Target, an FBA_2 domain-containing protein from Caenorhabditis tropicalis: MFACLIGKWITMETVMRIDCEEITLCETKFTGEELNRFLKHWINGGSPRLKTFYAAVGTDSTFQLFDGIENTRIEEDKDYQAKHGKYKLTFMRWYQIKRNDGVTAAVEFAFNFSRNRYFLQFVIWPDEHGNT

Starting design, a 93-residue minibinder: ERTIEVRADSDSEAEVDDDDVTIRLSKGWEVQIRVLEDTPDVIELRARVRKPDGSTRTAVLRVPPNIKLIISDAHSVYVYRDADGLHVRARVE

A model of the two together, with the target as the first chain:
Amino acid sequence: MFACLIGKWITMETVMRIDCEEITLCETKFTGEELNRFLKHWINGGSPRLKTFYAAVGTDSTFQLFDGIENTRIEEDKDYQAKHGKYKLTFMRWYQIKRNDGVTAAVEFAFNFSRNRYFLQFVIWPDEHGNT
Amino acid sequence: ERTIEVRADSDSEAEVDDDDVTIRLSKGWEVQIRVLEDTPDVIELRARVRKPDGSTRTAVLRVPPNIKLIISDAHSVYVYRDADGLHVRARVE
């Protein structure tokens, strides 16, 4: 199953309660602290069906993202094709984090010139639905 | 010590002049990046994107030393810092 969420006003608490495969939020302004809480939520087993999280973030969000989170920088080209949102996310240098059960995710910040906004890109790889 | 290495795919041309990077991308796109500040924790840069129709968009960005710039549906530019210096790499999607 999939979900596309509307909303400039959606809270991180609401995001954490959603059980879906794909979350895309183009008009949010999540802080680094909020995103840090999201990553810790996922590391601890939250959002168990999540495959992609692509969300607009605030201008200073990048500086707190990995506080208290072990991560490894990976230099490898990787493409993730979102099935329901019909978009592609590309990674070349990303941060790998691990859920407590060993599942890995790729995390990277991007600035989108057409939207004039920063985004967090988060994908789980491999997934069961086409990205292997 | 403040070296800027630029790498572009075969469909792109790139040049560096001091702190200025120019990347001519496929399909008539161009990116100009000027490095304004370069520290271990932050890079400040001015990026100007020119579309094929000649229109431009400029942003001044203060970013971590590992950031992806989405230029178009087909082009990205990565900016990152390591022990060897600052790197700018254009990638065709």

The site centred on the target strand running through E108, F109, A110 and F111, with F113 in the loop beyond. Binder strand 7 paired with this stretch backbone to backbone, while strands 5 and 6 covered target F63, F111, F113 and Y118. Binder strands 8 and 9 met a more polar patch around target D77, D79, T90, M92 and R93.

All structures and binding effects described here were computed, not measured. Each candidate was compared with the parent, the best design up to that point, and its substitutions were kept only if it became the new parent.

## Candidate 1

In this binder, A14->P + R57->L was predicted to leave binding about the same. On strand 6, R57 had hydrogen-bonded to the backbone of target F113; leucine lay against that residue instead, apparently a fair exchange. Position 14 had no lasting target contact either way.

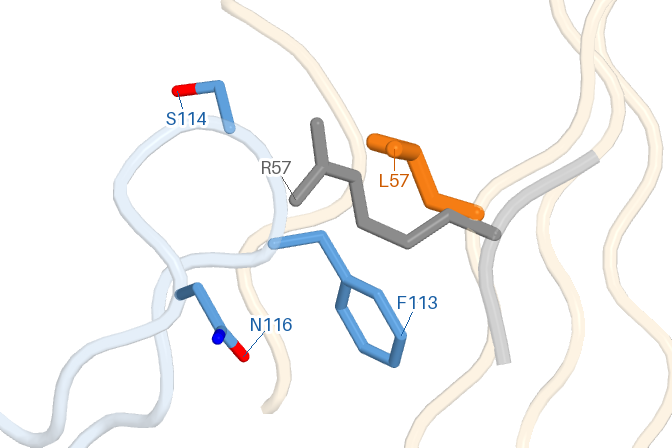
R57->L beside target F113, S114 and N116, with the old side chain gray, the new one orange and the target blue. Here and below, any dashes link polar atoms that lie close in one sampled model; the discussion ignores those that don't recur across predictions.

## Candidate 2

For the V42->Q + K68->Y variant, predicted binding was far worse. Glutamine gave up the valine's contact with target F63. On strand 7, tyrosine reached target M92 but lost the lysine's contact with E108, its bond to the T90 side chain and its backbone pairing with F109. The bulky ring may have disturbed the paired strands, though either substitution could have contributed.

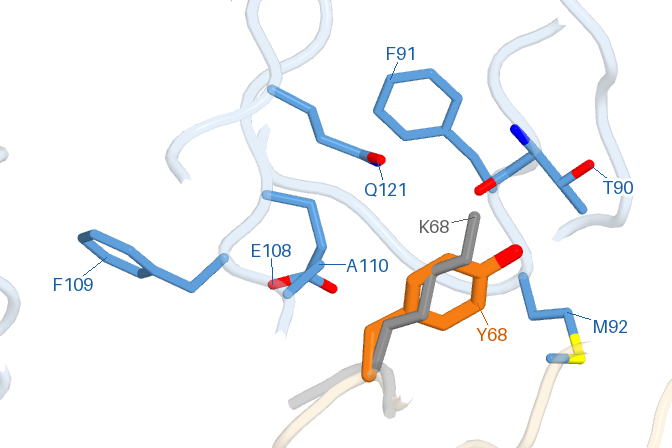
K68->Y with target T90, M92, E108 and F109.

## Candidate 3

In the I71->E + Y80->S variant, the predicted interaction was greatly weakened, and no reliable bound arrangement emerged. In the parent, I71 on strand 7 had rested against target F113, and Y80 on strand 8 against target R93. A charge beside an aromatic ring and the loss of a broad side chain were both plausible causes.

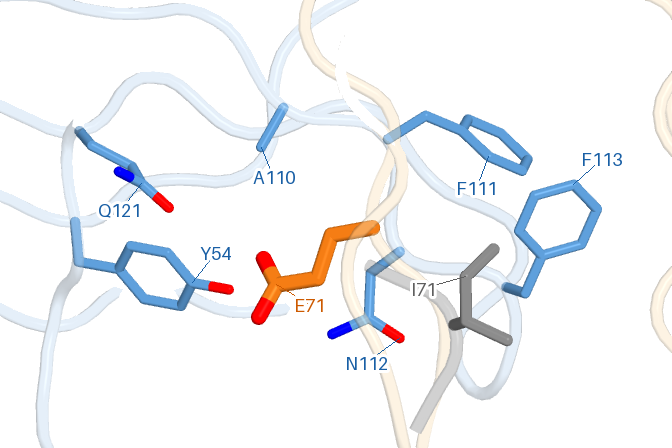
I71->E laid onto the parent's pose, near target F111, N112 and F113.

## Candidate 4

What L61->H + I67->L did, in the prediction, was leave binding roughly as it was. On strand 6, histidine stayed against target F111 and added packing and a hydrogen bond with Y118. Leucine at 67 lost the isoleucine's hold on target F109 and A110, so gain and loss may have cancelled.

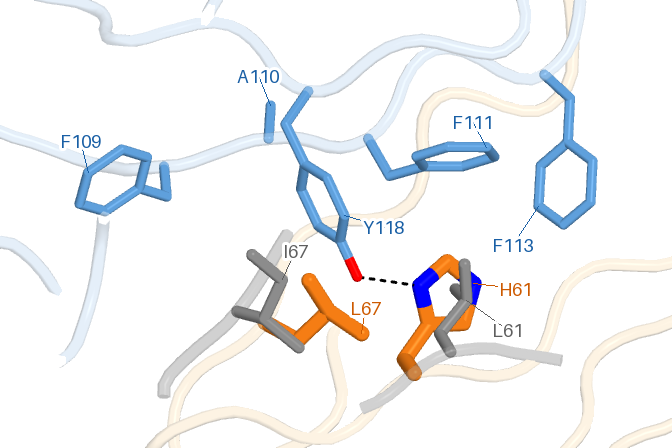
L61->H + I67->L among target F109, A110, F111 and Y118.

## Candidate 5

The predicted verdict on A59->Y + R91->I was that binding worsened. On strand 9, isoleucine touched target T90 and M92 but could not replace the arginine's salt bridge to D79. Tyrosine at 59 gained a hydrogen bond to the target F113 backbone while losing the alanine's contact with F111.

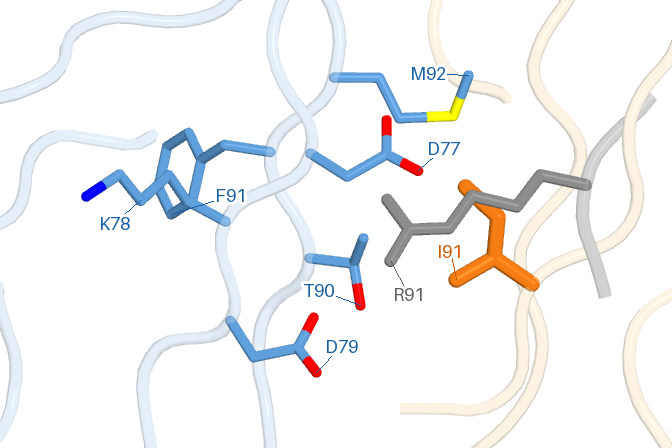
R91->I near target D79, T90 and M92.

## Candidate 6

In this binder, R81->Q + R89->T made little predicted difference to binding. Threonine at 89, on strand 9, still met target M92 but had no salt bridge to D77, suggesting that this bridge was dispensable. Position 81 only grazed the target before and after.

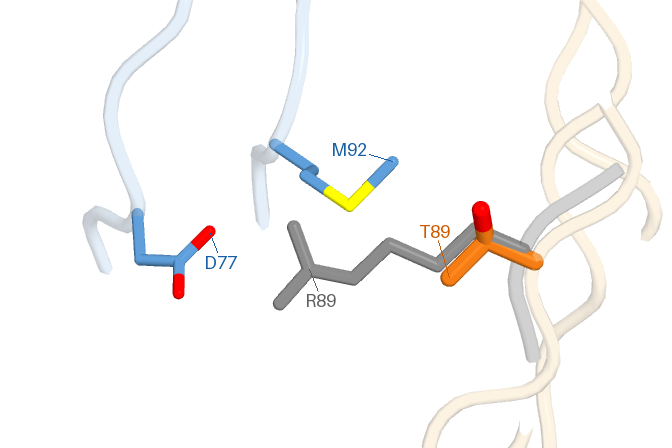
R89->T with target D77 and M92.

## Candidate 7

For the L61->T + R91->A variant, the interface was predicted to bind worse. Threonine preserved the contact with target F111, whereas alanine lost both the D79 salt bridge and the T90 packing. That pointed to position 91, although the smaller residue at 61 may also have mattered.

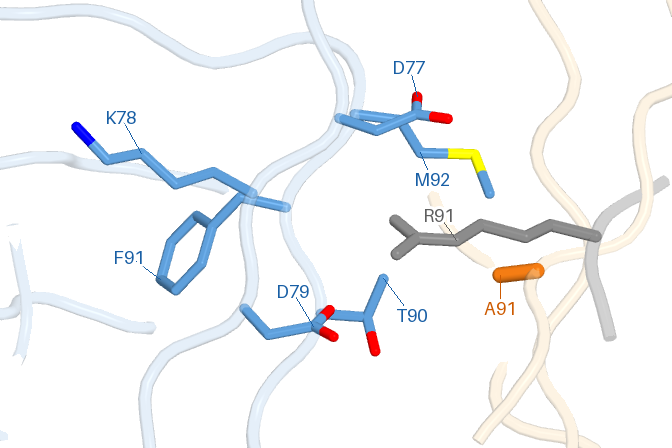
R91->A near target D79, T90 and M92.

## Candidate 8

In the L61->I + P65->E variant, the predicted interaction was strengthened, and this became the parent. Leucine had packed against target F111 alone; isoleucine, whose branched shape suits a strand, also reached F113 and Y118. In the binder loop, where proline had made no lasting contact, glutamate formed a salt bridge with target R73 and a hydrogen bond with Y95. Either or both could explain the gain.

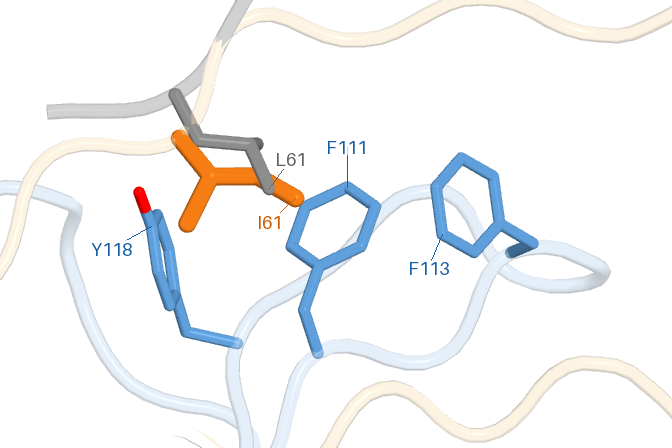
L61->I against target F111, F113 and Y118.

## Candidate 9

What D41->N + R62->L did was reduce predicted binding. Loop residue D41 had only brushed target F63, and position 62 on strand 6 kept its backbone hydrogen bond to target Y118, so the direct contacts explained little. Elsewhere, binder E65 and N66 loosened their hold on target Y95, and binder L69 left F113.

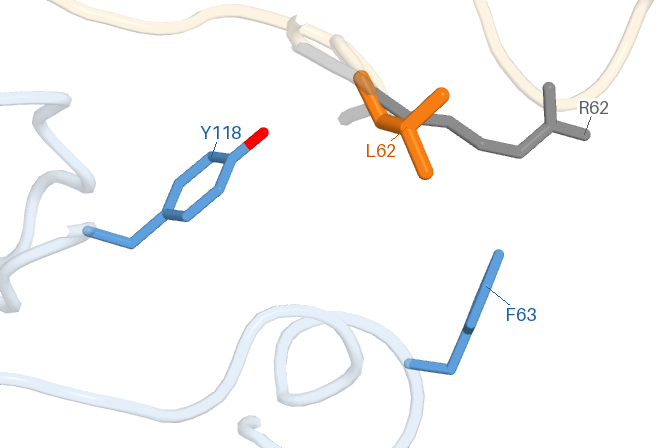
R62->L near target F63 and Y118.

## Candidate 10

For R62->L + R91->L, the computed verdict was worse binding. This time position 62 lost its backbone bond to target Y118, and binder P64 came away from target T62 and F63. Leucine at 91 met target T90 and M92, but again a nonpolar side chain left D79 without its salt bridge.

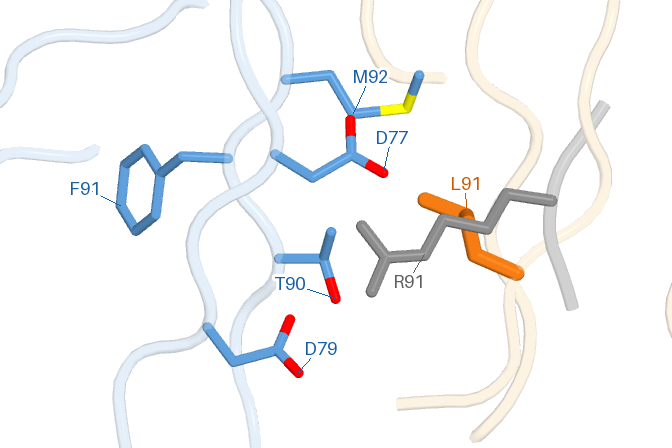
R91->L with target D79, T90 and M92.

## Candidate 11

In this binder, I71->A + R91->E reduced predicted binding. Alanine scarcely reached target F113, which isoleucine had covered. Glutamate at 91 made no lasting contact, plausibly because it brought a negative charge toward target D77 and D79.

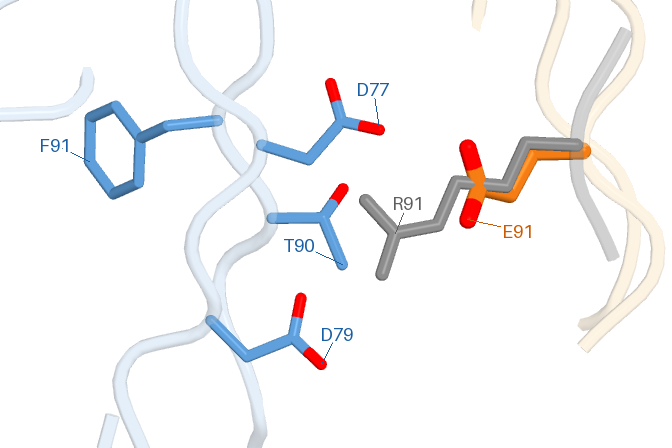
R91->E near target D77, D79 and T90.

## Candidate 12

For the I70->S + Y80->V variant, the modelled interface bound worse. Serine kept strand 7's backbone bonds to target F111 and F113 but lost the packing on A110. Valine retained target R93 but no longer reached M92. Both substitutions removed nonpolar surface, the likely cost.

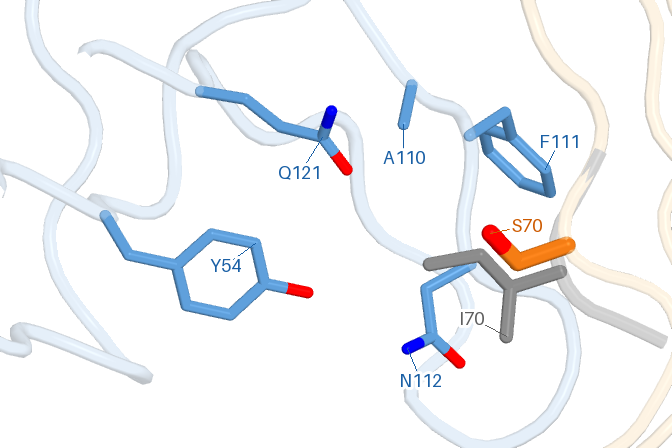
I70->S beside target A110, F111 and N112.

## Candidate 13

In the N66->Q + Y80->W variant, the interaction was predicted to be stronger, making this the new parent. At the start of strand 7, asparagine had hydrogen-bonded to target Y95; the longer glutamine bonded to the backbone and side chain of R93 and lay against both R93 and Y95. Tryptophan covered target M92 and R93 as tyrosine had, with a broader ring. Their separate contributions were not tested.

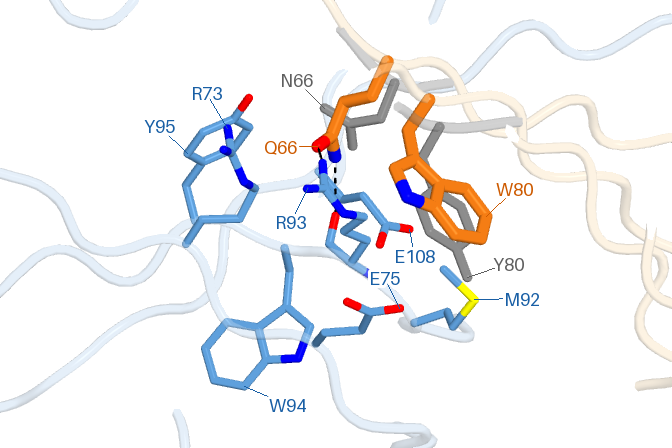
N66->Q + Y80->W around target M92, R93 and Y95.

## Candidate 14

What A59->R + K68->L did was lower the expected binding strength. Leucine preserved the strand pairing but could not make the lysine's hydrogen bonds to target T90 and Q121. Arginine at 59 added contact with target N116 and bonded to the F113 backbone, but binder R57 lost its own bond there, so little may have been gained.

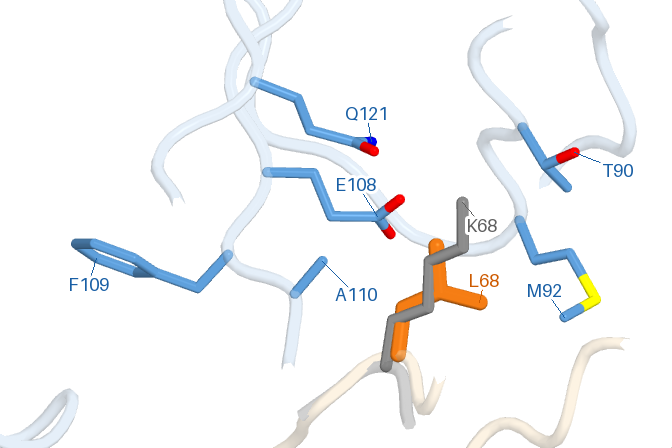
K68->L among target T90, A110 and Q121.

## Candidate 15

The verdict on V31->I + D41->N was that predicted binding held about steady. Isoleucine on strand 4 only skimmed target F113, and position 41 remained at the fringe of target F63. This tolerance of D41->N suggested that R62->L had caused the loss in candidate 9.

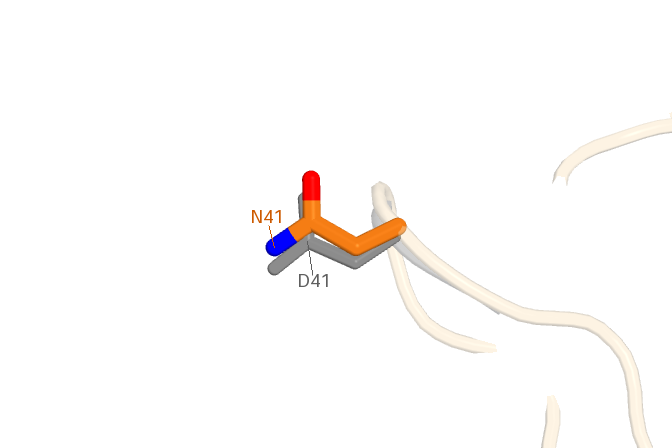
D41->N, with no target residue close enough to be drawn.

## Candidate 16

In this binder, S12->A + R89->H did not appreciably alter predicted binding. Position 12 lay away from the interface. Histidine kept the contact with target M92 and lost the salt bridge to D77, which binder R91 took up, perhaps compensating.

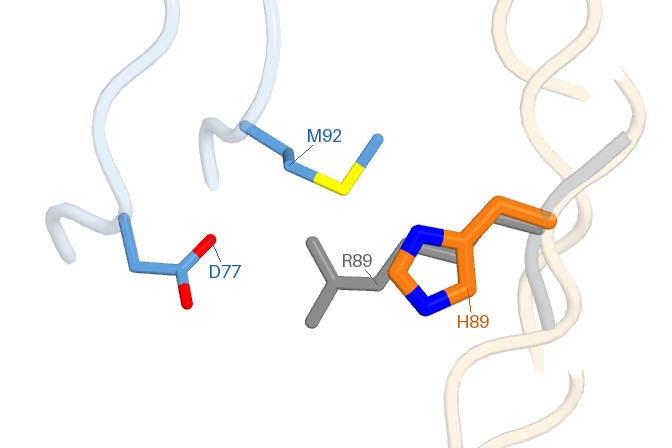
R89->H with target D77 and M92.

## Candidate 17

For the R81->K + E93->H variant, the interface was expected to bind much as before. Neither residue at 81 engaged the target. At the binder's C-terminus, histidine still lay against target T90 without the glutamate's hydrogen bond, which apparently mattered little.

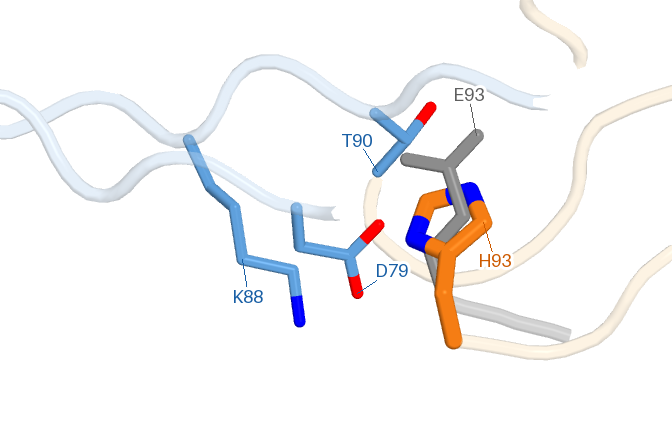
E93->H near target D79, K88 and T90.

## Candidate 18

In the E65->T + R91->Y variant, the computed interaction was weakened. Threonine kept the hydrogen bond to target Y95 but lost the R73 salt bridge. Tyrosine touched target T90, giving up the arginine's contacts with D77, D79 and the F91 backbone, and binder R89 also lost its bridge to D77. Reduced charge pairing was the likely cause.

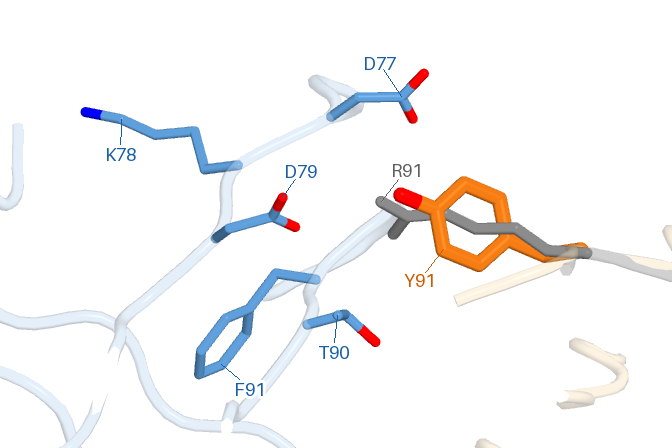
R91->Y near target D77, D79, T90 and F91.

## The final design

Candidate 13 was the best overall, carrying L61->I + P65->E + N66->Q + Y80->W. It was predicted to bind far better than the starting design, with a confidently modelled interface.

Final sequence: ERTIEVRADSDSEAEVDDDDVTIRLSKGWEVQIRVLEDTPDVIELRARVRKPDGSTRTAVIRVPEQIKLIISDAHSVYVWRDADGLHVRARVE

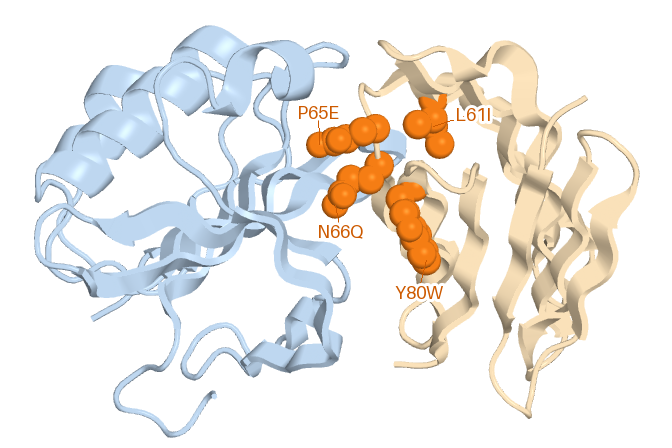
The whole final complex, with the target pale blue, the binder pale orange and the side chains that differ from the start as orange spheres.

Since substitutions came in pairs, preferences at single positions remained inferences. The predictions favored a binder strand paired with target F109, F111 and F113, supported by nonpolar side chains: isoleucine at binder 61 and 71 against the target's aromatic rings, and at 70 against A110. Around that core they favored lysine at binder 68 for target T90 and Q121, glutamate at 65 for R73, glutamine at 66 for R93 and Y95, a large aromatic at 80 over M92 and R93, and arginine at 91 for D79.

Binder positions 57, 81, 89 and 93 tolerated the replacements tried. The predictions disfavored candidates that shrank binder 70, 71 or 80, put a charge at 71, placed a bulky residue at 59 or leucine at 62, or replaced K68. Most consistently, every candidate that gave up R91 beside the target's acidic patch was predicted to bind worse.